Scientist: The target is a DUF930 domain-containing protein from Hyphomicrobiales: MVRTAVASIIAALILFSGPASASDKLQKHLEDILKRMDPATRLEQVCDAEAMKRINRDNRELRIDRSVVSAITEPRVKGDTLSGSGAAFRSRGKWYQYSFTCKATPDRLRVISFEYKVGHEIPEAQWSQHGLYQ

The starting nanobody, numbered sequentially along its chain: QVQLVESGGGLVQAGGSLRLSCAASGYDRRYRFMGWFRQAPGKEREGVAAMSSSGGSTLYADSVKGRFTISRDKGKNTVYLQMDSLKPEDTATYYCAAFVNFFGEGNPDQWGQGTQVTVSS

Predicted starting complex, target first:
């Protein structure tokens, strides 16, 4: 079930639409931006956005502000489902591994289902090899 | 960490053209987009154009559509902004930027130093 959850898109709004606007205009700009992405990029972007939304909802203290579904290992694509065990999110300046399964609609504008399991903190010594940063 | 270095700015008369370049050292596949922002004095920084790392996605602000073209060099980590039919209102500092998440708080993740574009009437 998707409650009228618009993923946090402040950068996309600033980049192409200017100051924040009414929620209807926000949703339309989101769809317009997503439609301009190639399908592979769209799938990754909607799944990263859903990960941040869902994990933050379930773990409000984490305040996750970045997600990279391909951080440690490349995720698998099957149809419109993206899954993997080498994803990472950033929480308050630290990175944590997570695994996930993300199923999108055929147009990849929305996420149908998202499951995840938060793993371990990634030691700072390992960040550079995975392209992670503070 | 990716470092972004812009070049190609300058002074040009209205109707003229400039080509901005942004060289990214330390290519990193986690950055899904690179693009350009601009900021005029007394105004908020605004997006101009962005391109996905795959090159399959391009986005433009309405104010520059048809006049500006973003492109990339597949053999190098360099993104270009071709600016044609320049107008005085295009005068701004132009910044290269890179994004991990297109939809995320506090984006972009990396900024260049900026290059000045001045369009005289």
């Amino acid at each position: 079930m998707v409650r009228t959850a618009v993923a946090s898109i402040i950068a996309a709004l600033i980049l192409f639409s200017g100051p924040a606007s009414a929620s209807d205009k926000l949703q339309k700009h989101l769809e317009d931006i997503l439609k301009r992405m190639d399908p592979a990029t769209r799938l990754e972007q909607v799944c990263d956005a859903e990960a941040m939304k869902r994990i933050n909802r379930d773990n409000r203290e984490l305040r996750i502000d970045r997600s990279v579904v391909s951080a440690i290992t490349e995720p698998r694509v099957k149809g419109d489902t993206l899954s993997g065990s080498g994803a990472a999110f950033r929480s308050r300046g630290k990175w944590y591994q997570y695994s996930f399964t993300c199923k999108a609609t055929p147009d990849r504008l929305r996420v149908i289902s998202f499951e995840y399991k938060v793993g371990h903190e990634i030691p700072e010594a390992q960040w550079s090899q995975h392209g992670l940063y503070q | 960490q990716v470092q972004l270095v812009e070049s190609g700015g300058g002074l040009v008369q209205a109707g003229g053209s400039l080509r901005l370049s942004c060289a990214a050292s330390g290519y990193d596949r986690r950055y899904r987009f690179m693009g350009w922002f601009r900021q005029a004095p007394g105004k908020e920084r605004e997006g101009v154009a962005a391109m996905s790392s795959s090159g399959g996605s391009t986005l433009y602000a309405d104010s520059v559509k048809g006049r500006f073209t973003i492109s990339r060099d597949k053999g190098k980590n360099t993104v270009y902004l071709q600016m044609d039919s320049l107008k005085p209102e295009d005068t701004a500092t132009y910044y290269c930027a890179a994004f991990v998440n297109f939809f995320g708080e506090g984006n972009p993740d990396q900024w260049g130093q900026g290059t000045q574009v001045t369009v005289s009437s």

Colleague: All structures and outcomes here are computational predictions, with no binding measured.

Scientist: Might the F103Y mutant be expected to bind more poorly?

Colleague: Yes, far more poorly. Phe103 in CDR3 nestles among the target's Leu30, Ile33, Leu34 and Met37, whereas the tyrosine mutant cannot be placed reliably. Burying a hydroxyl in such greasy surroundings is probably costly.

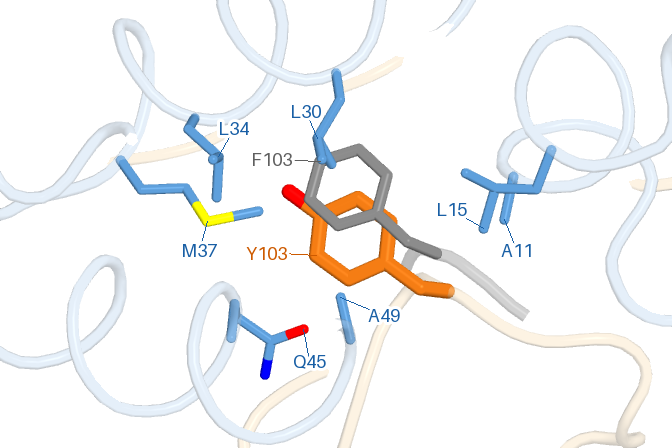
F103Y near target Leu30, Leu34 and Met37, with the old side chain gray, the new one orange and target residues blue. Only one of the repeated predictions is pictured each time, with dashes for its possible hydrogen bonds; the text follows the consensus of the predictions, so the two can differ.

Scientist: Is G56P+N107R neutral for binding?

Colleague: No, it is predicted to be detrimental. CDR2 position 56 only grazes target Asp38 either way. Arg107 in CDR3 keeps a hydrogen bond to target Arg66 through its backbone, but brings like charges together. That may hurt, though the proline could also be responsible.

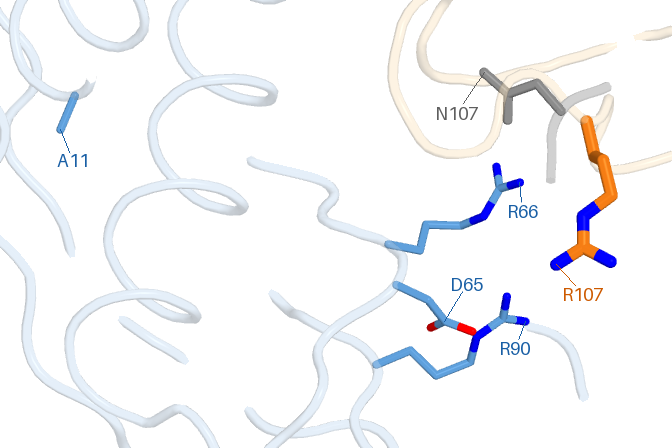
N107R with target Asp65, Arg66 and Arg90.

Scientist: Is binding enhanced by S57R+G104Y?

Colleague: No, predicted binding is greatly diminished, with no dependable pose. Originally, Ser57 in CDR2 hydrogen-bonds to target Asp38, and Gly104 in CDR3 makes a backbone hydrogen bond with target Ser8. Either large replacement could crowd these close approaches.

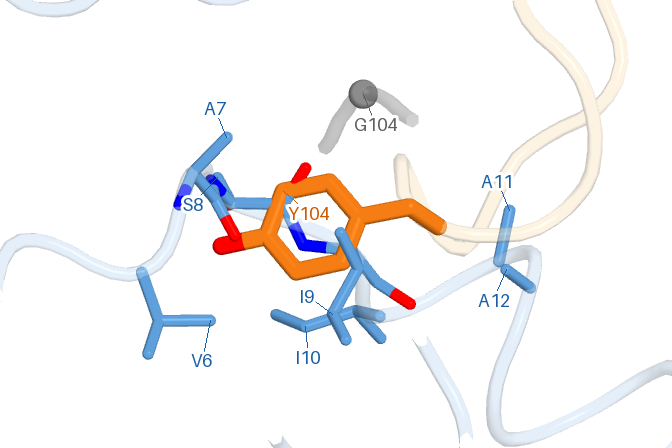
G104Y laid onto the earlier pose, beside target Ser8, Ile9 and Ala11.

Scientist: I can only afford improvements. Does F102D qualify?

Colleague: It doesn't; expected binding plunges. Phe102 in CDR3 lies against the target's Leu15, Phe16, Ile33 and Met37. Aspartate offers a charge to that nonpolar patch, which probably explains why no convincing complex emerges.

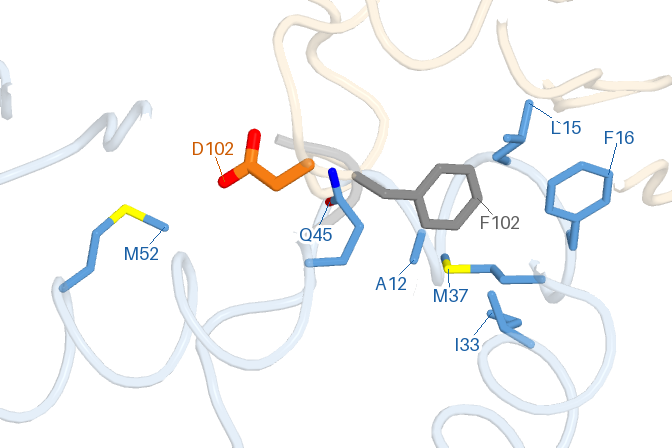
F102D laid onto the earlier pose, among target Phe16, Ile33 and Met37.

Scientist: Should F33T+G56S bind more poorly?

Colleague: Yes, much poorer binding is expected, and the pose becomes uncertain. Phe33 in CDR1 covers the target's Met37, Thr41 and Gln45, while Gly56 contributes little contact. Losing the ring is the likelier cause, though the substitutions aren't separated.

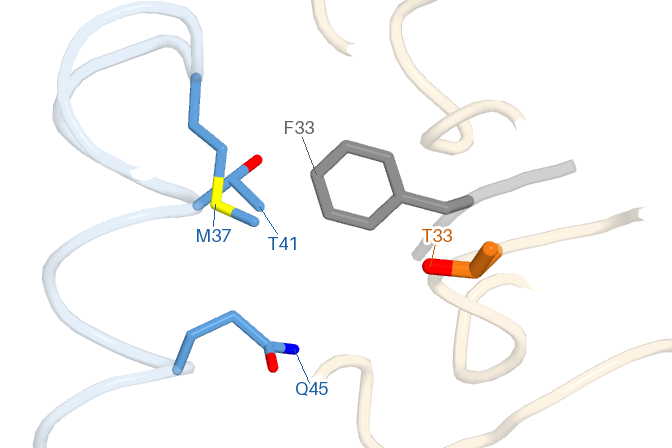
F33T with target Met37, Thr41 and Gln45.

Scientist: Is V100N+N107D a neutral change?

Colleague: No, it is predicted to be highly beneficial and becomes the current lead. The binder repositions, and CDR3 residue 100 trades target Tyr133 for contact with Val68 and a backbone hydrogen bond to Gln45. Asp107 bonds to target Arg66 through its backbone, and its negative charge plausibly suits that neighbor. The pair shares the credit.

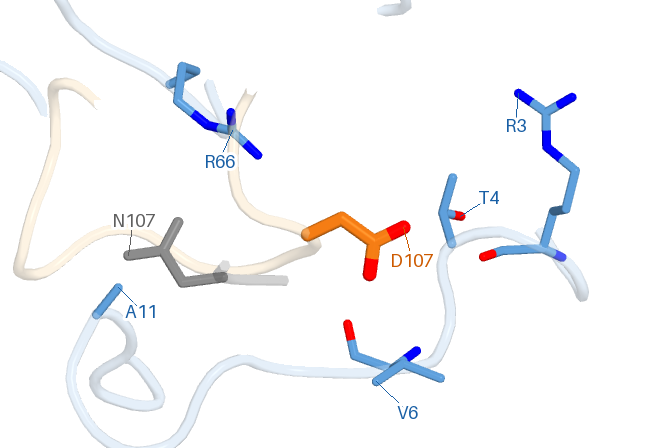
N107D with target Arg3, Ala11 and Arg66.

Scientist: Does adding L59I+F102W enhance binding?

Colleague: No, predicted binding is diminished. In CDR2, Ile59 keeps leucine's contact with target Arg36 and adds Met37. Trp102 retains the target's Ile33 and Met37 but loses Ile10 and Ala11 as the pose moves, so the larger ring may fit less well.

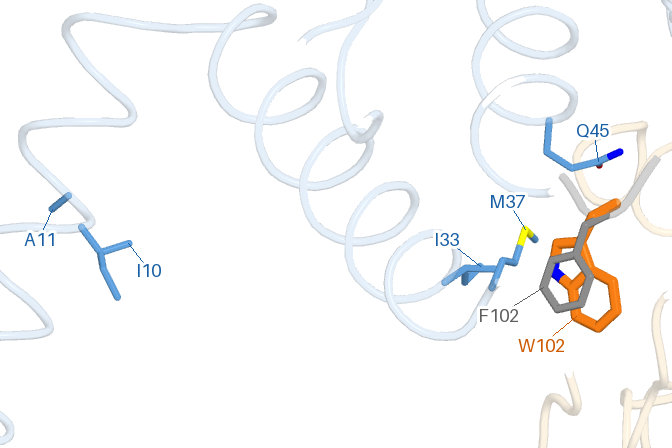
F102W with target Ile10, Ala11, Ile33 and Met37.

Scientist: Would S57W+N101L earn a place on my budget?

Colleague: No, expected binding drops steeply. Trp57 rests on the target's Ile33, Arg36 and Met37 but gives up serine's hydrogen bonds to Asp38. In CDR3, Leu101 replaces asparagine's bond to the target's Ser67 backbone with contacts to Gln45 and Asp48. Nonpolar bulk seems a poor exchange for those bonds.

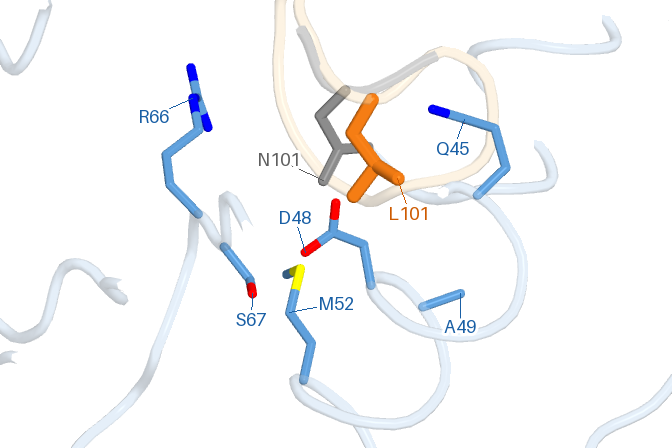
N101L with target Gln45, Asp48 and Ser67.

Scientist: Might G104W weaken binding?

Colleague: Yes, poorer binding is expected. In the current lead, Gly104 just brushes target Ala11, and tryptophan finds no lasting partner. The binder shifts, its Phe103 leaving target Met37 and its Glu105 losing a backbone bond to target Arg66. The ring apparently disturbs its neighbors for little return.

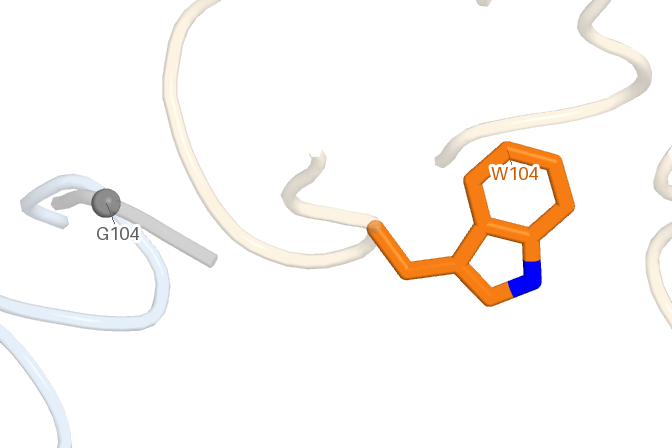
G104W with the old binder laid onto the new pose and no target residue close enough to draw.

Scientist: Is S57N+F102I neutral?

Colleague: No, it is predicted to be severely detrimental. Asn57 still bonds to target Asp38, but loses the bond to its backbone and the contact with Met37. Ile102 keeps target Met37 while surrendering Ile10, Ala11 and Ile33. Conserving polarity or hydrophobicity seems insufficient without the matching shape.

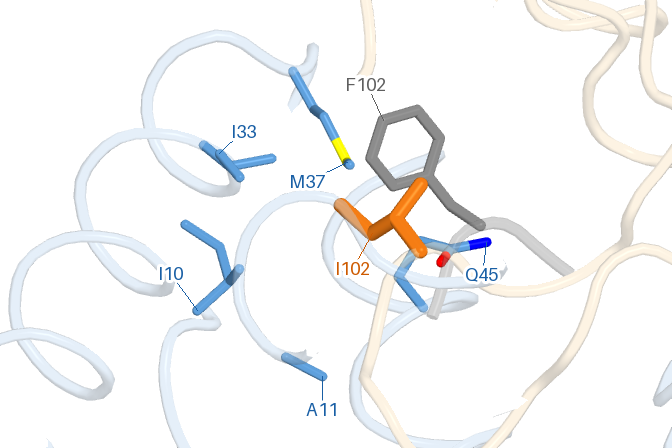
F102I with target Ile10, Ile33, Met37 and Gln45.

Scientist: Is binding enhanced by F33V+E105H?

Colleague: No, it is greatly diminished in the prediction. Val33 holds none of phenylalanine's contacts, and His105 in CDR3 loses glutamate's contact with target Ile14 and backbone bond to Arg66. The pose moves too. This again suggests position 33 needs a large side chain, though histidine may contribute.

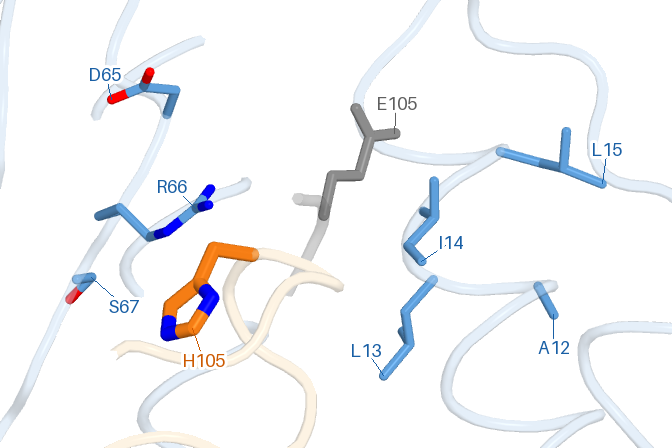
E105H with target Ile14, Asp65 and Arg66.

Scientist: Does S57K+E105W qualify as an improvement worth paying for?

Colleague: It doesn't; predicted binding falls sharply, without a trustworthy pose. Lysine might seem a natural partner for target Asp38, but is probably too long to copy serine's close hydrogen bonds. Trp105 could also disrupt the binder's approach to target Arg66.

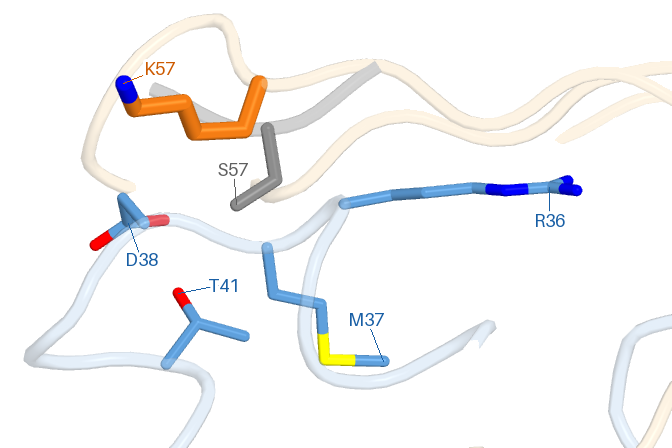
S57K laid onto the earlier pose, near target Arg36, Met37 and Asp38.

Scientist: Would you expect F103W+P108Q to bind more poorly?

Colleague: Yes, far more poorly. In CDR3, Gln108 exchanges proline's contact with target Ser8 for several others, including Arg66, Trp95 and Tyr133. Trp103, however, abandons the target's Leu30, Ile33, Leu34 and Met37, touching just Gln45 and Ala49. The added contacts apparently cannot replace that hydrophobic burial.

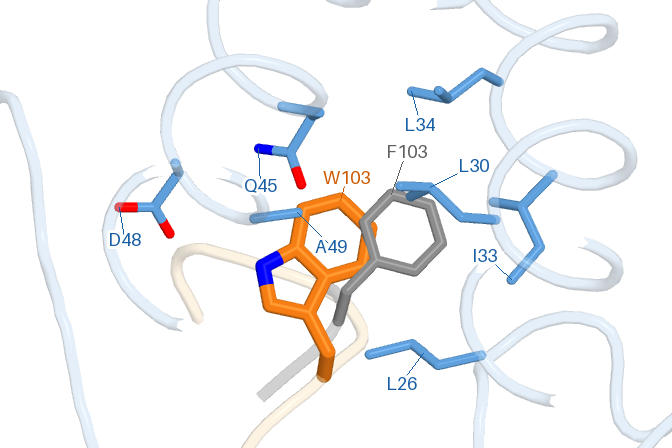
F103W with target Leu30, Ile33, Gln45 and Ala49.

Scientist: Is R29L neutral as far as binding goes?

Colleague: No, it is predicted to be very detrimental. Neither arginine nor leucine at this CDR1 position touches the target consistently, so the contacts don't explain the result.

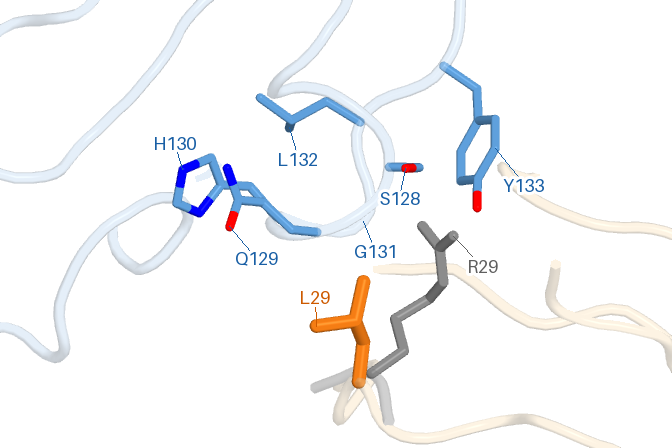
R29L with target Gln129, His130 and Tyr133.

Scientist: Does G104Y+P108A enhance binding?

Colleague: No, expected binding is diminished. Tyr104 reaches the target's Met52 and Arg66, while Ala108 loses Ser8 and only skims Arg66 and Tyr133. In the shifted pose, binder Phe103 loses target Ile33 and Leu34. Either the ring or the loss of proline's rigidity could unsettle the loop.

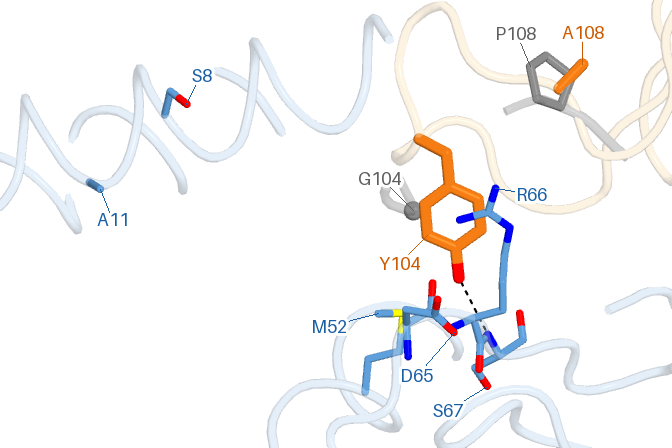
G104Y+P108A with target Ser8, Met52 and Arg66.

Scientist: Should my budget for better binders cover L59S?

Colleague: No, predicted binding goes far down, and the binder finds no reliable placement. Leu59 leans against target Arg36, probably using the arginine's nonpolar stem, a contact serine seems too short and polar to supply.

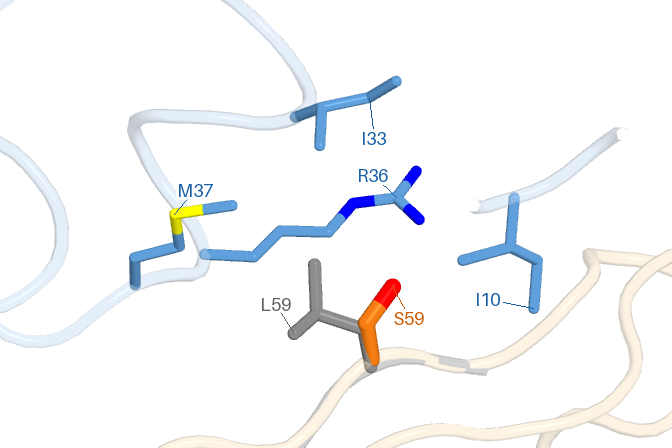
L59S laid onto the earlier pose, near target Ile33, Arg36 and Met37.

Scientist: Might S54N bind more poorly?

Colleague: No, it should bind better, and it joins the current lead. Ser54 in CDR2 hardly reaches the target's Asp38 and Thr41, whereas asparagine hydrogen-bonds to both as the pose adjusts. Its longer polar side chain appears to bridge the gap.

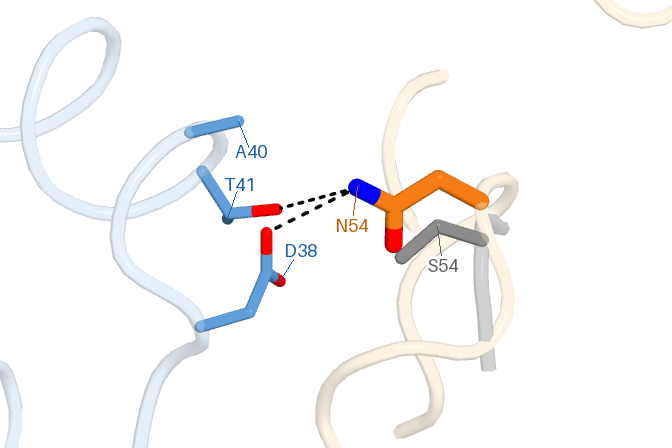
S54N with target Asp38, Ala40 and Thr41.

Scientist: Is D28T+G104L neutral?

Colleague: No, it is predicted to be beneficial and is carried forward. Position 28 in CDR1 has no persistent contact either way. Leu104 settles against the target's Met52 and Arg66, which glycine only grazed, and in the altered pose binder Tyr31 bonds to the target's Gly131 backbone. Leucine may fill this space more comfortably than an aromatic ring, but the threonine could matter too.

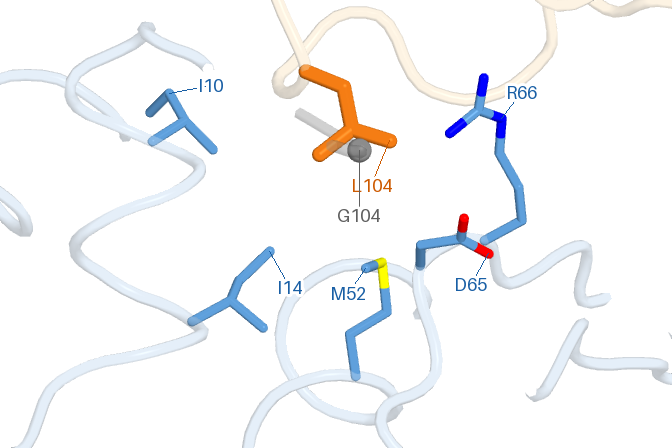
G104L with target Met52, Asp65 and Arg66.

Scientist: Which design comes out best overall?

Colleague: The one carrying D28T+S54N+V100N+G104L+N107D, which has a confidently modelled interface and is predicted to bind far better than the start: QVQLVESGGGLVQAGGSLRLSCAASGYTRRYRFMGWFRQAPGKEREGVAAMSSNGGSTLYADSVKGRFTISRDKGKNTVYLQMDSLKPEDTATYYCAAFNNFFLEGDPDQWGQGTQVTVSS

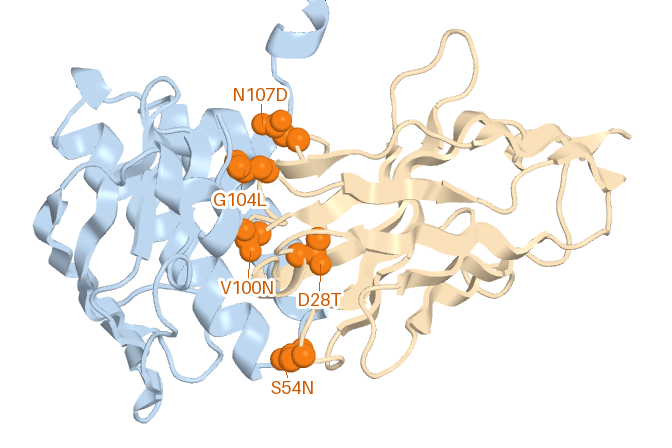
The final complex, with the target pale blue, the binder pale orange and side chains that differ from the start as orange spheres.

Scientist: So what does this target want from a binder?

Colleague: The predictions favor phenylalanines at binder positions 33, 102 and 103, covering the target's helical surface around Leu30, Ile33, Met37 and Gln45. Leucines suit position 59, against target Arg36, and position 104, against Met52 and Arg66.

Compact polar side chains are favored around that core: Asn54 and Ser57 for target Asp38, and Asn100 and Asn101 near target Gln45 and Ser67. Charges complement the target, with binder Asp107 and Asp109 forming salt bridges to Arg66, and binder Arg32 to Glu44 and Glu74.

The predictions argue against replacing the three phenylalanines, enlarging Ser57, putting aromatic rings at 104 or a positive charge at 107, although much of that evidence comes from paired substitutions. They also disfavor serine at 59 and leucine in place of Arg29, even though that arginine has no stable target contact.